Shaping a minibinder against a Devosia helix-turn-helix protein

The starting design was a 69-residue minibinder that laid two helices against a helix-turn-helix domain-containing protein from Devosia.

Target sequence: MSQQQHHPTPAQIRAGRALVDWSQQELAGHSGIGRRTVAAYENGGNRVMPTSVVAMKEALERAGIRFSGEDEPEGVHRVPASREIPDRDVR

Starting binder sequence: MSKKEEEKEELKKIEFKIDKLAEESANYVEDLNEEGGISDEEAEKILDLLFEVFQNLYELIEKLIEELQ

On the binder's first helix, Asp19, Lys20 and Glu23 made hydrogen bonds to the target, while Asn27, Glu30, Asp31 and Glu34 gathered around target Arg36. On its second helix, Glu44 and Asp48 formed salt bridges with target Arg47, and Phe51 and Tyr58 covered the target stretch from Arg47 to Pro50.

All structures and binding outcomes here were computed, not measured. Each round made changes to the baseline, the best binder up to that point.

1. N27Q lengthened binder Asn27, whose backbone hydrogen-bonded to target Arg36. The variant was predicted to underperform the baseline by a wide margin. It could not be placed reliably on the target. Since the amide was kept, the extra length may have been the problem.

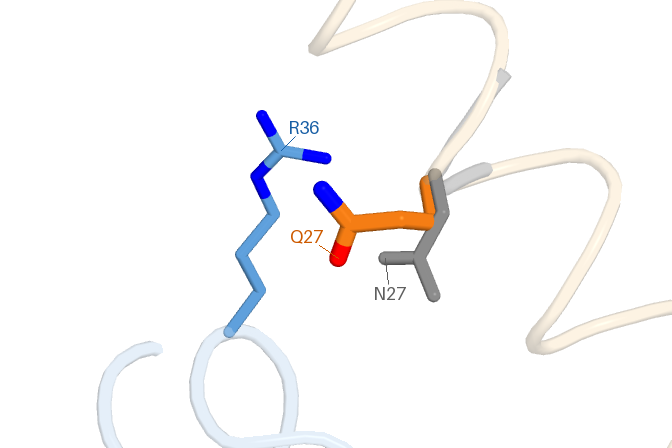
N27Q overlaid on the earlier pose beside target Arg36, with the old side chain gray, the new one orange and the target blue. Throughout, dashed lines are the polar contacts of just the one model drawn; some don't hold up in repeat predictions, and the text doesn't count them.

2. E23D, N27R, E44L and L47M came together. Binder Glu23 had contacted target Ile33, Gly34 and Thr37, Asn27 had bonded to target Arg36, and Glu44 and Leu47 had met target Arg47. The computed effect on binding was strongly unfavorable. No dependable pose emerged. Placing arginine near arginine and removing a salt bridge were plausible costs, though neither was isolated.

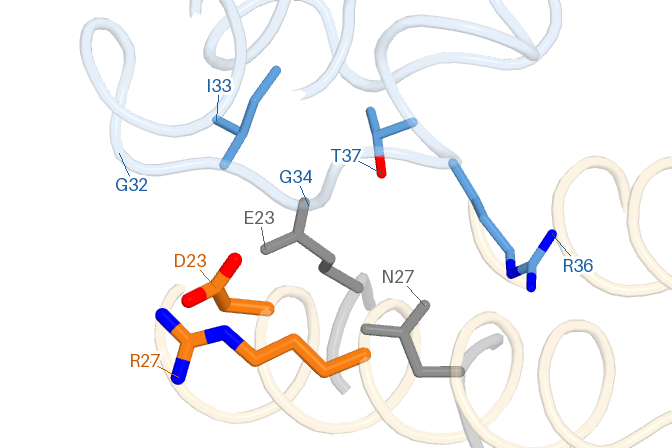
E23D and N27R with target Ile33, Gly34, Arg36 and Thr37.

3. F51I replaced the binder ring that lay against target Arg47, Val48 and Met49. The prediction was sharply reduced binding. The binder's position became uncertain, suggesting that a branched hydrophobic side chain could not stand in for a broad, flat ring on this loop.

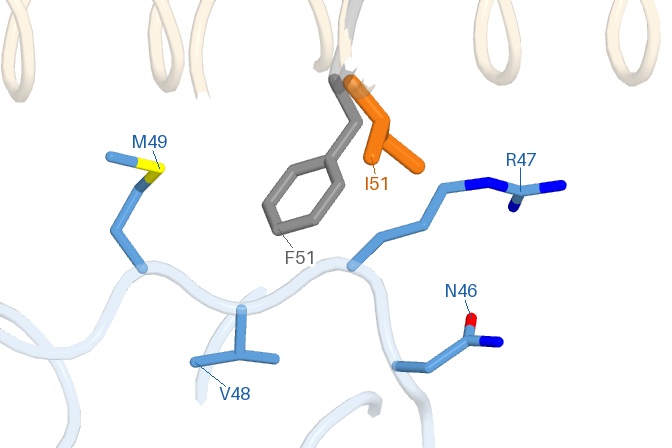
F51I overlaid on the earlier pose, with target Asn46 through Met49.

4. L47I swapped binder Leu47, which rested against target Arg47, for its isomer. This binder was predicted to fall far short of the baseline. With no trustworthy pose, contacts could not explain why. Isoleucine branches closer to the backbone, which may have suited this helical position poorly.

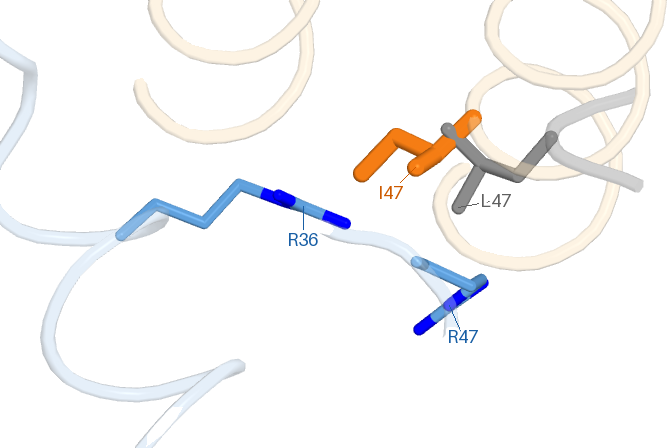
L47I with target Arg36 and Arg47.

5. A22L, E34L, L47Y and F51P altered both binder helices. Ala22 had touched target Met49, Glu34 had paired with target Arg36, and Leu47 and Phe51 had met the target's Arg47 loop. The predicted effect was heavily unfavorable. The complex was left unresolved. Proline disrupts helices and here also replaced the ring, but any of the four changes could have contributed.

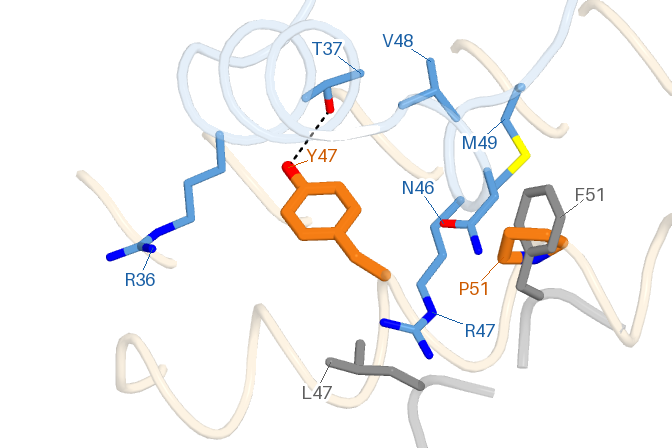
F51P and L47Y with target Arg36, Thr37 and Asn46 through Met49.

6. F51G removed the binder side chain spanning target Arg47, Val48 and Met49. Modelled binding dropped steeply. Again there was no reliable placement. Glycine can loosen a helix, but the similar result with isoleucine pointed to the missing ring as a shared cause.

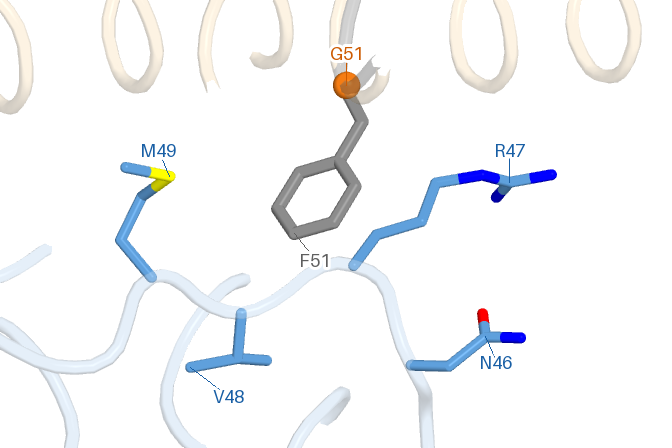
F51G overlaid on the earlier pose, with target Asn46 through Met49.

7. N27D put a charge on binder Asn27, the backbone partner of target Arg36. The variant was predicted to outbind the starting design and became the baseline. Asp27 kept the backbone hydrogen bond and added a salt bridge to the same arginine. The gain probably came from supplying a complementary charge with almost no change in size.

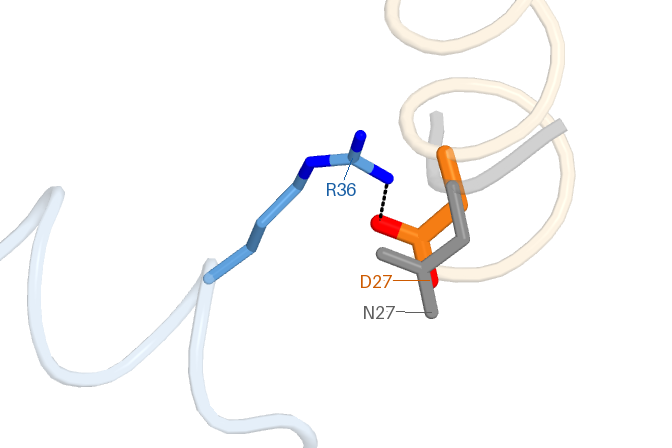
N27D with target Arg36.

8. E15Q neutralized a binder glutamate that only grazed target Thr51, and E30D shortened one lying against target Arg36. The computed verdict was strongly unfavorable. No credible pose remained. Aspartate may have lacked the reach to cover the arginine, although the two changes could not be separated.

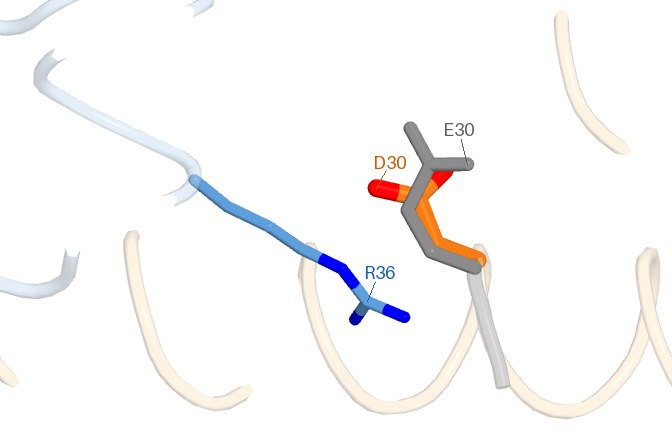
E30D with target Arg36.

9. E30K and L47M replaced binder residues that leaned on target Arg36 and Arg47, respectively. The prediction was much weaker binding. The docking was uncertain. Repulsion between the new lysine and target Arg36 was a reasonable suspect, but the methionine's share was unknown.

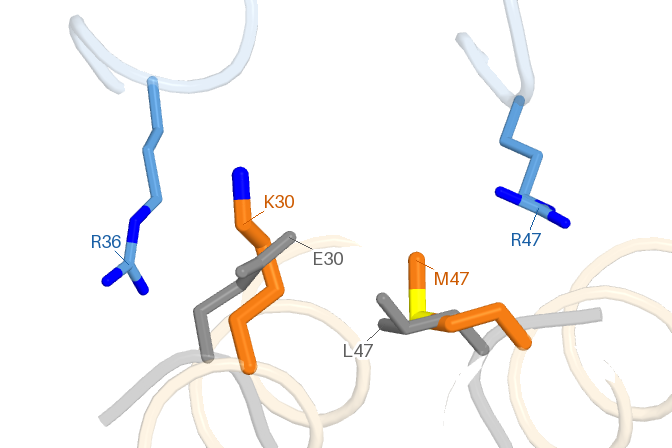
E30K and L47M with target Arg36 and Arg47.

10. E23Q came with I46M. Binder Glu23 had touched target Ile33 and hydrogen-bonded to target Thr37 and the Gly34 backbone, while binder Ile46 had no lasting contact. The pair was predicted to outbind the baseline, and both were kept. Gln23 preserved those interactions and also settled against target Thr37, and binder Asp19 gained packing with target Ser52. Met46 stayed off the interface, so the neutral amide was the likelier contributor, though an effect within the binder remained possible.

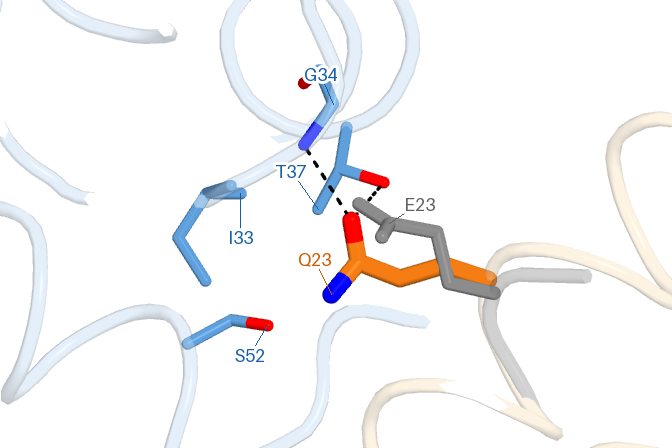
E23Q with target Ile33, Gly34, Thr37 and Ser52.

11. D27T, E30M, Y58W and E59D were combined. Binder Asp27 and Glu30 had held target Arg36, Tyr58 had covered target Met49 through Thr51, and Glu59 had no regular partner. The predicted effect was very unfavorable. The binder took a different pose, with Thr27 and Met30 out of steady contact, Trp58 over target Arg47 through Pro50, and Asp59 brushing target Arg47. The new contacts apparently did not make up for those lost at target Arg36.

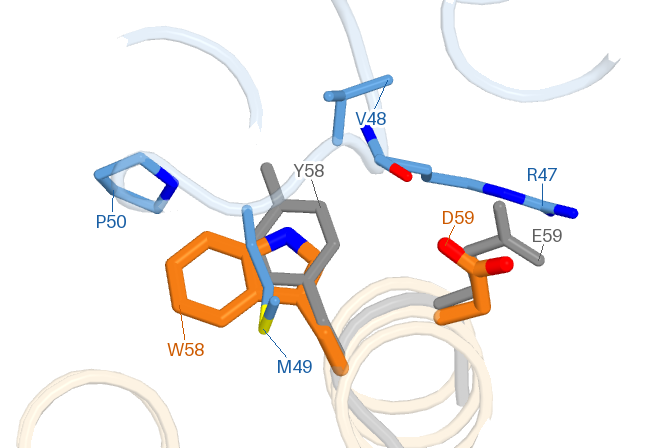
Y58W and E59D with target Arg47 through Pro50, the old binder overlaid on the new pose.

12. Q55M replaced a binder glutamine that only skimmed target Met49 and Pro50. The prediction was enhanced binding, and the change joined the baseline. Met55 made fuller contact with both residues. A flexible nonpolar side chain probably suited this hydrophobic patch better than an amide, which prefers water or hydrogen-bond partners.

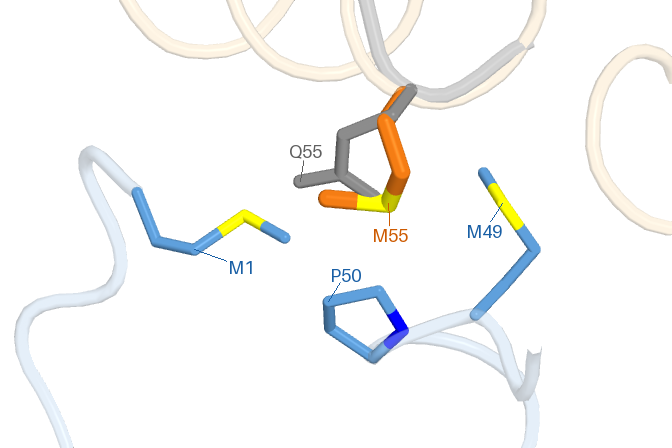
Q55M with target Met1, Met49 and Pro50.

13. Q23F put a ring in place of the binder amide that hydrogen-bonded to target Thr37 and the Gly34 backbone. The variant was predicted to trail the baseline badly. Phe23 lay against target Ile33 and Gly34 but made neither bond. Binder Asp19 also lost its contact with target Met49 and its bond to the target's Ser52 backbone. This site seemed to need polar partners more than bulk.

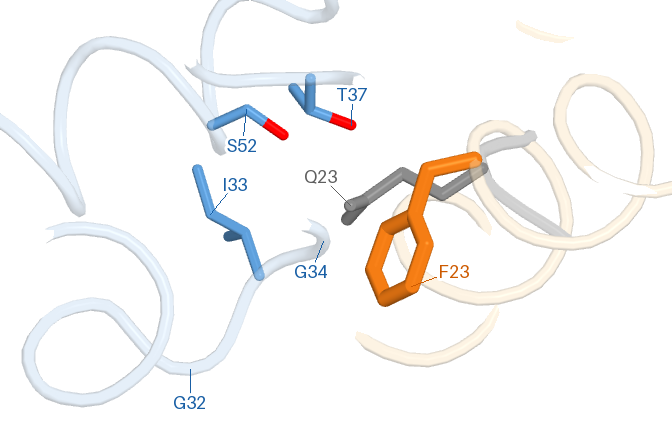
Q23F with target Ile33, Gly34, Thr37 and Ser52.

14. L47K, F54L, Y58F and E67I all fell on the binder's second helix. Leu47 had touched target Arg47, Phe54 had met target Met49, Tyr58 had covered target Met49 through Thr51, and Glu67 had no stable contact. The computed effect was favorable, and all four were carried forward. Lys47 still lay along target Arg47 despite their like charges, Leu54 only brushed target Met49, Phe58 kept the tyrosine's partners, and Ile67 remained uninvolved. Binder Gln23 traded its hydrogen bond with target Thr37 for one with Ser52. A less polar ring at 58 may have helped, but the contacts did not clearly explain the gain.

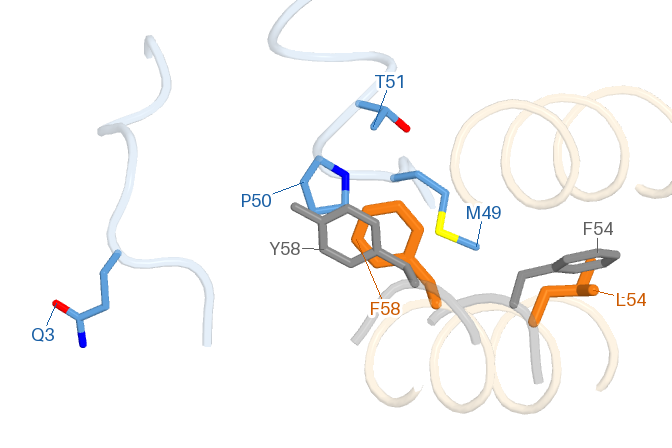
Y58F and F54L with target Gln3, Met49, Pro50 and Thr51.

15. D27E lengthened the binder acid paired with target Arg36, while F51D replaced the ring over target Arg47 through Met49. Predicted binding fell sharply. No convincing pose was found. Both changes echoed earlier setbacks, extra length at 27 and a missing ring at 51, so either could have been responsible.

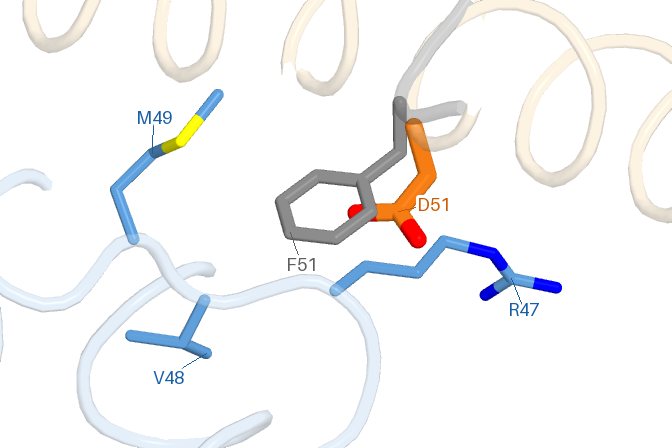
F51D overlaid on the earlier pose, with target Arg47, Val48 and Met49.

16. E7T changed a residue early in the binder's first helix that had no persistent target contact. The variant was predicted to match the baseline and was not kept. Thr7 found no partner either, which probably explained the tie. Binder Ile18 picked up a contact with target Met49 without evident benefit.

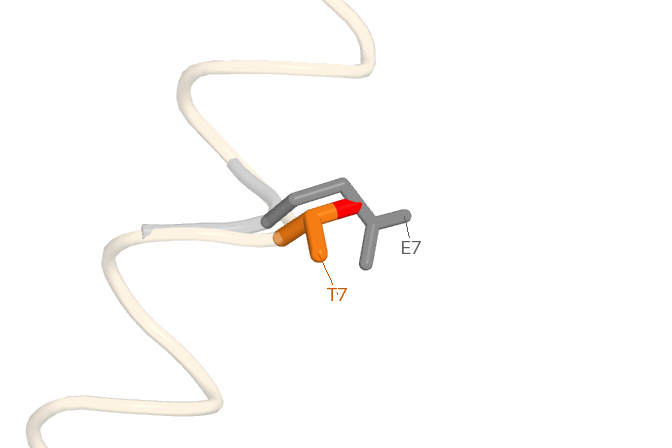
E7T, with no target residue near enough to draw.

17. E6K reversed the charge of binder Glu6, also outside the interface. The computed effect was neutral, and the baseline stood. Lys6 stayed clear of the target, and binder Ile18 again reached target Met49. Charge this far from the site seemed to matter little.

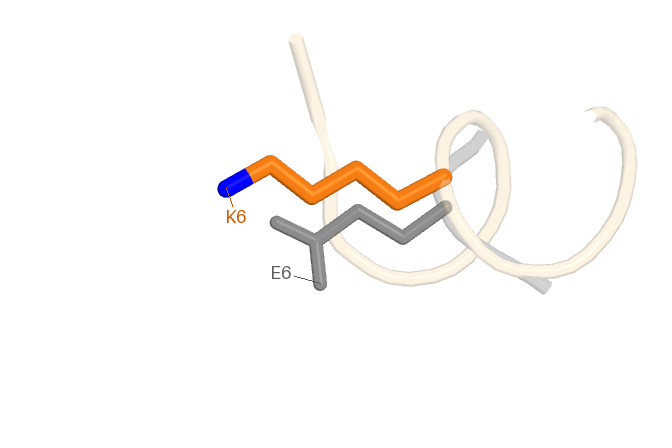
E6K, with no target residue within drawing range.

18. K20S and E62K changed binder Lys20, which hydrogen-bonded to the backbone of target Gly32, and binder Glu62, which had no consistent contact. The prediction was greatly reduced binding, so neither was kept. The pose was unreliable. Serine was probably too short to reach that backbone, though the charge reversal at 62 could also have mattered.

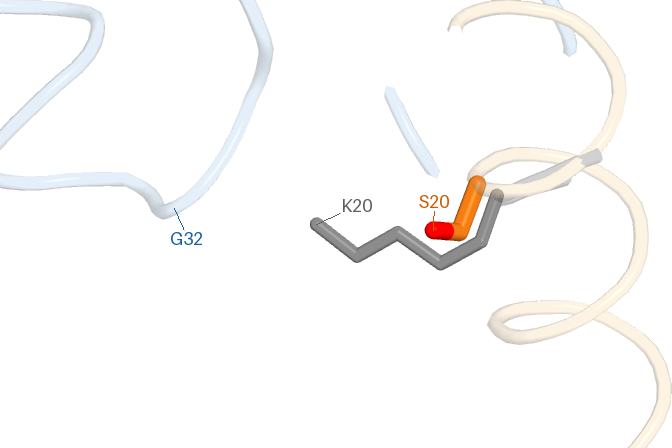
K20S overlaid on the earlier pose, with target Gly32.

The best design was the baseline from round 14, carrying E23Q, N27D, I46M, L47K, F54L, Q55M, Y58F and E67I. It was predicted to bind far better than the start, with a confidently modelled interface.

Final binder sequence: MSKKEEEKEELKKIEFKIDKLAQESADYVEDLNEEGGISDEEAEKMKDLLFEVLMNLFELIEKLIEILQ

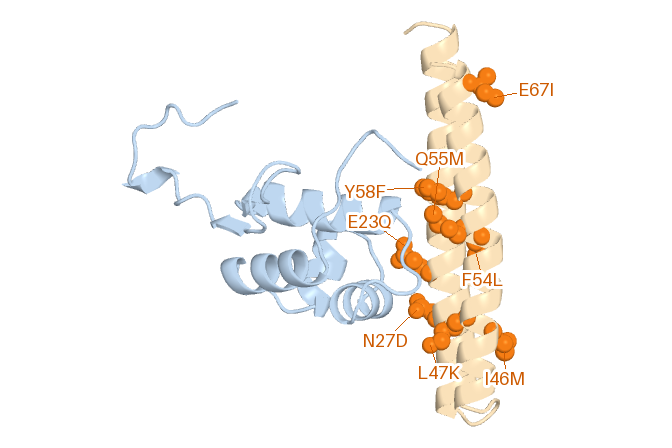
The whole final complex, with the target pale blue, the binder pale orange and side chains that differ from the start as orange spheres.

Overall, the predictions favored acidic side chains around the target's two interface arginines. Binder Asp27, Asp31 and Glu34 paired with target Arg36, with Glu30 lying alongside, and binder Glu44 and Asp48 paired with target Arg47. They also favored nonpolar cover around target Met49 and Pro50, supplied by an aromatic ring at binder position 51, methionine at 55, Phe58 and Ala22. A polar group completed the interface, with binder Asp19 bonding to target Thr51 and Ser52, and binder Lys20 and Gln23 reaching the target backbone at Gly32 and Gly34.

The clearest predicted penalties came from removing the ring at binder position 51, lengthening 27, placing phenylalanine at 23 or using isoleucine at 47. Replacing Lys20 or Glu30 also looked risky, though only ever alongside other changes. The two gains traced to a single change both kept roughly the side chain's size and matched its chemistry to the target: an acid facing arginine, and a nonpolar chain facing methionine and proline.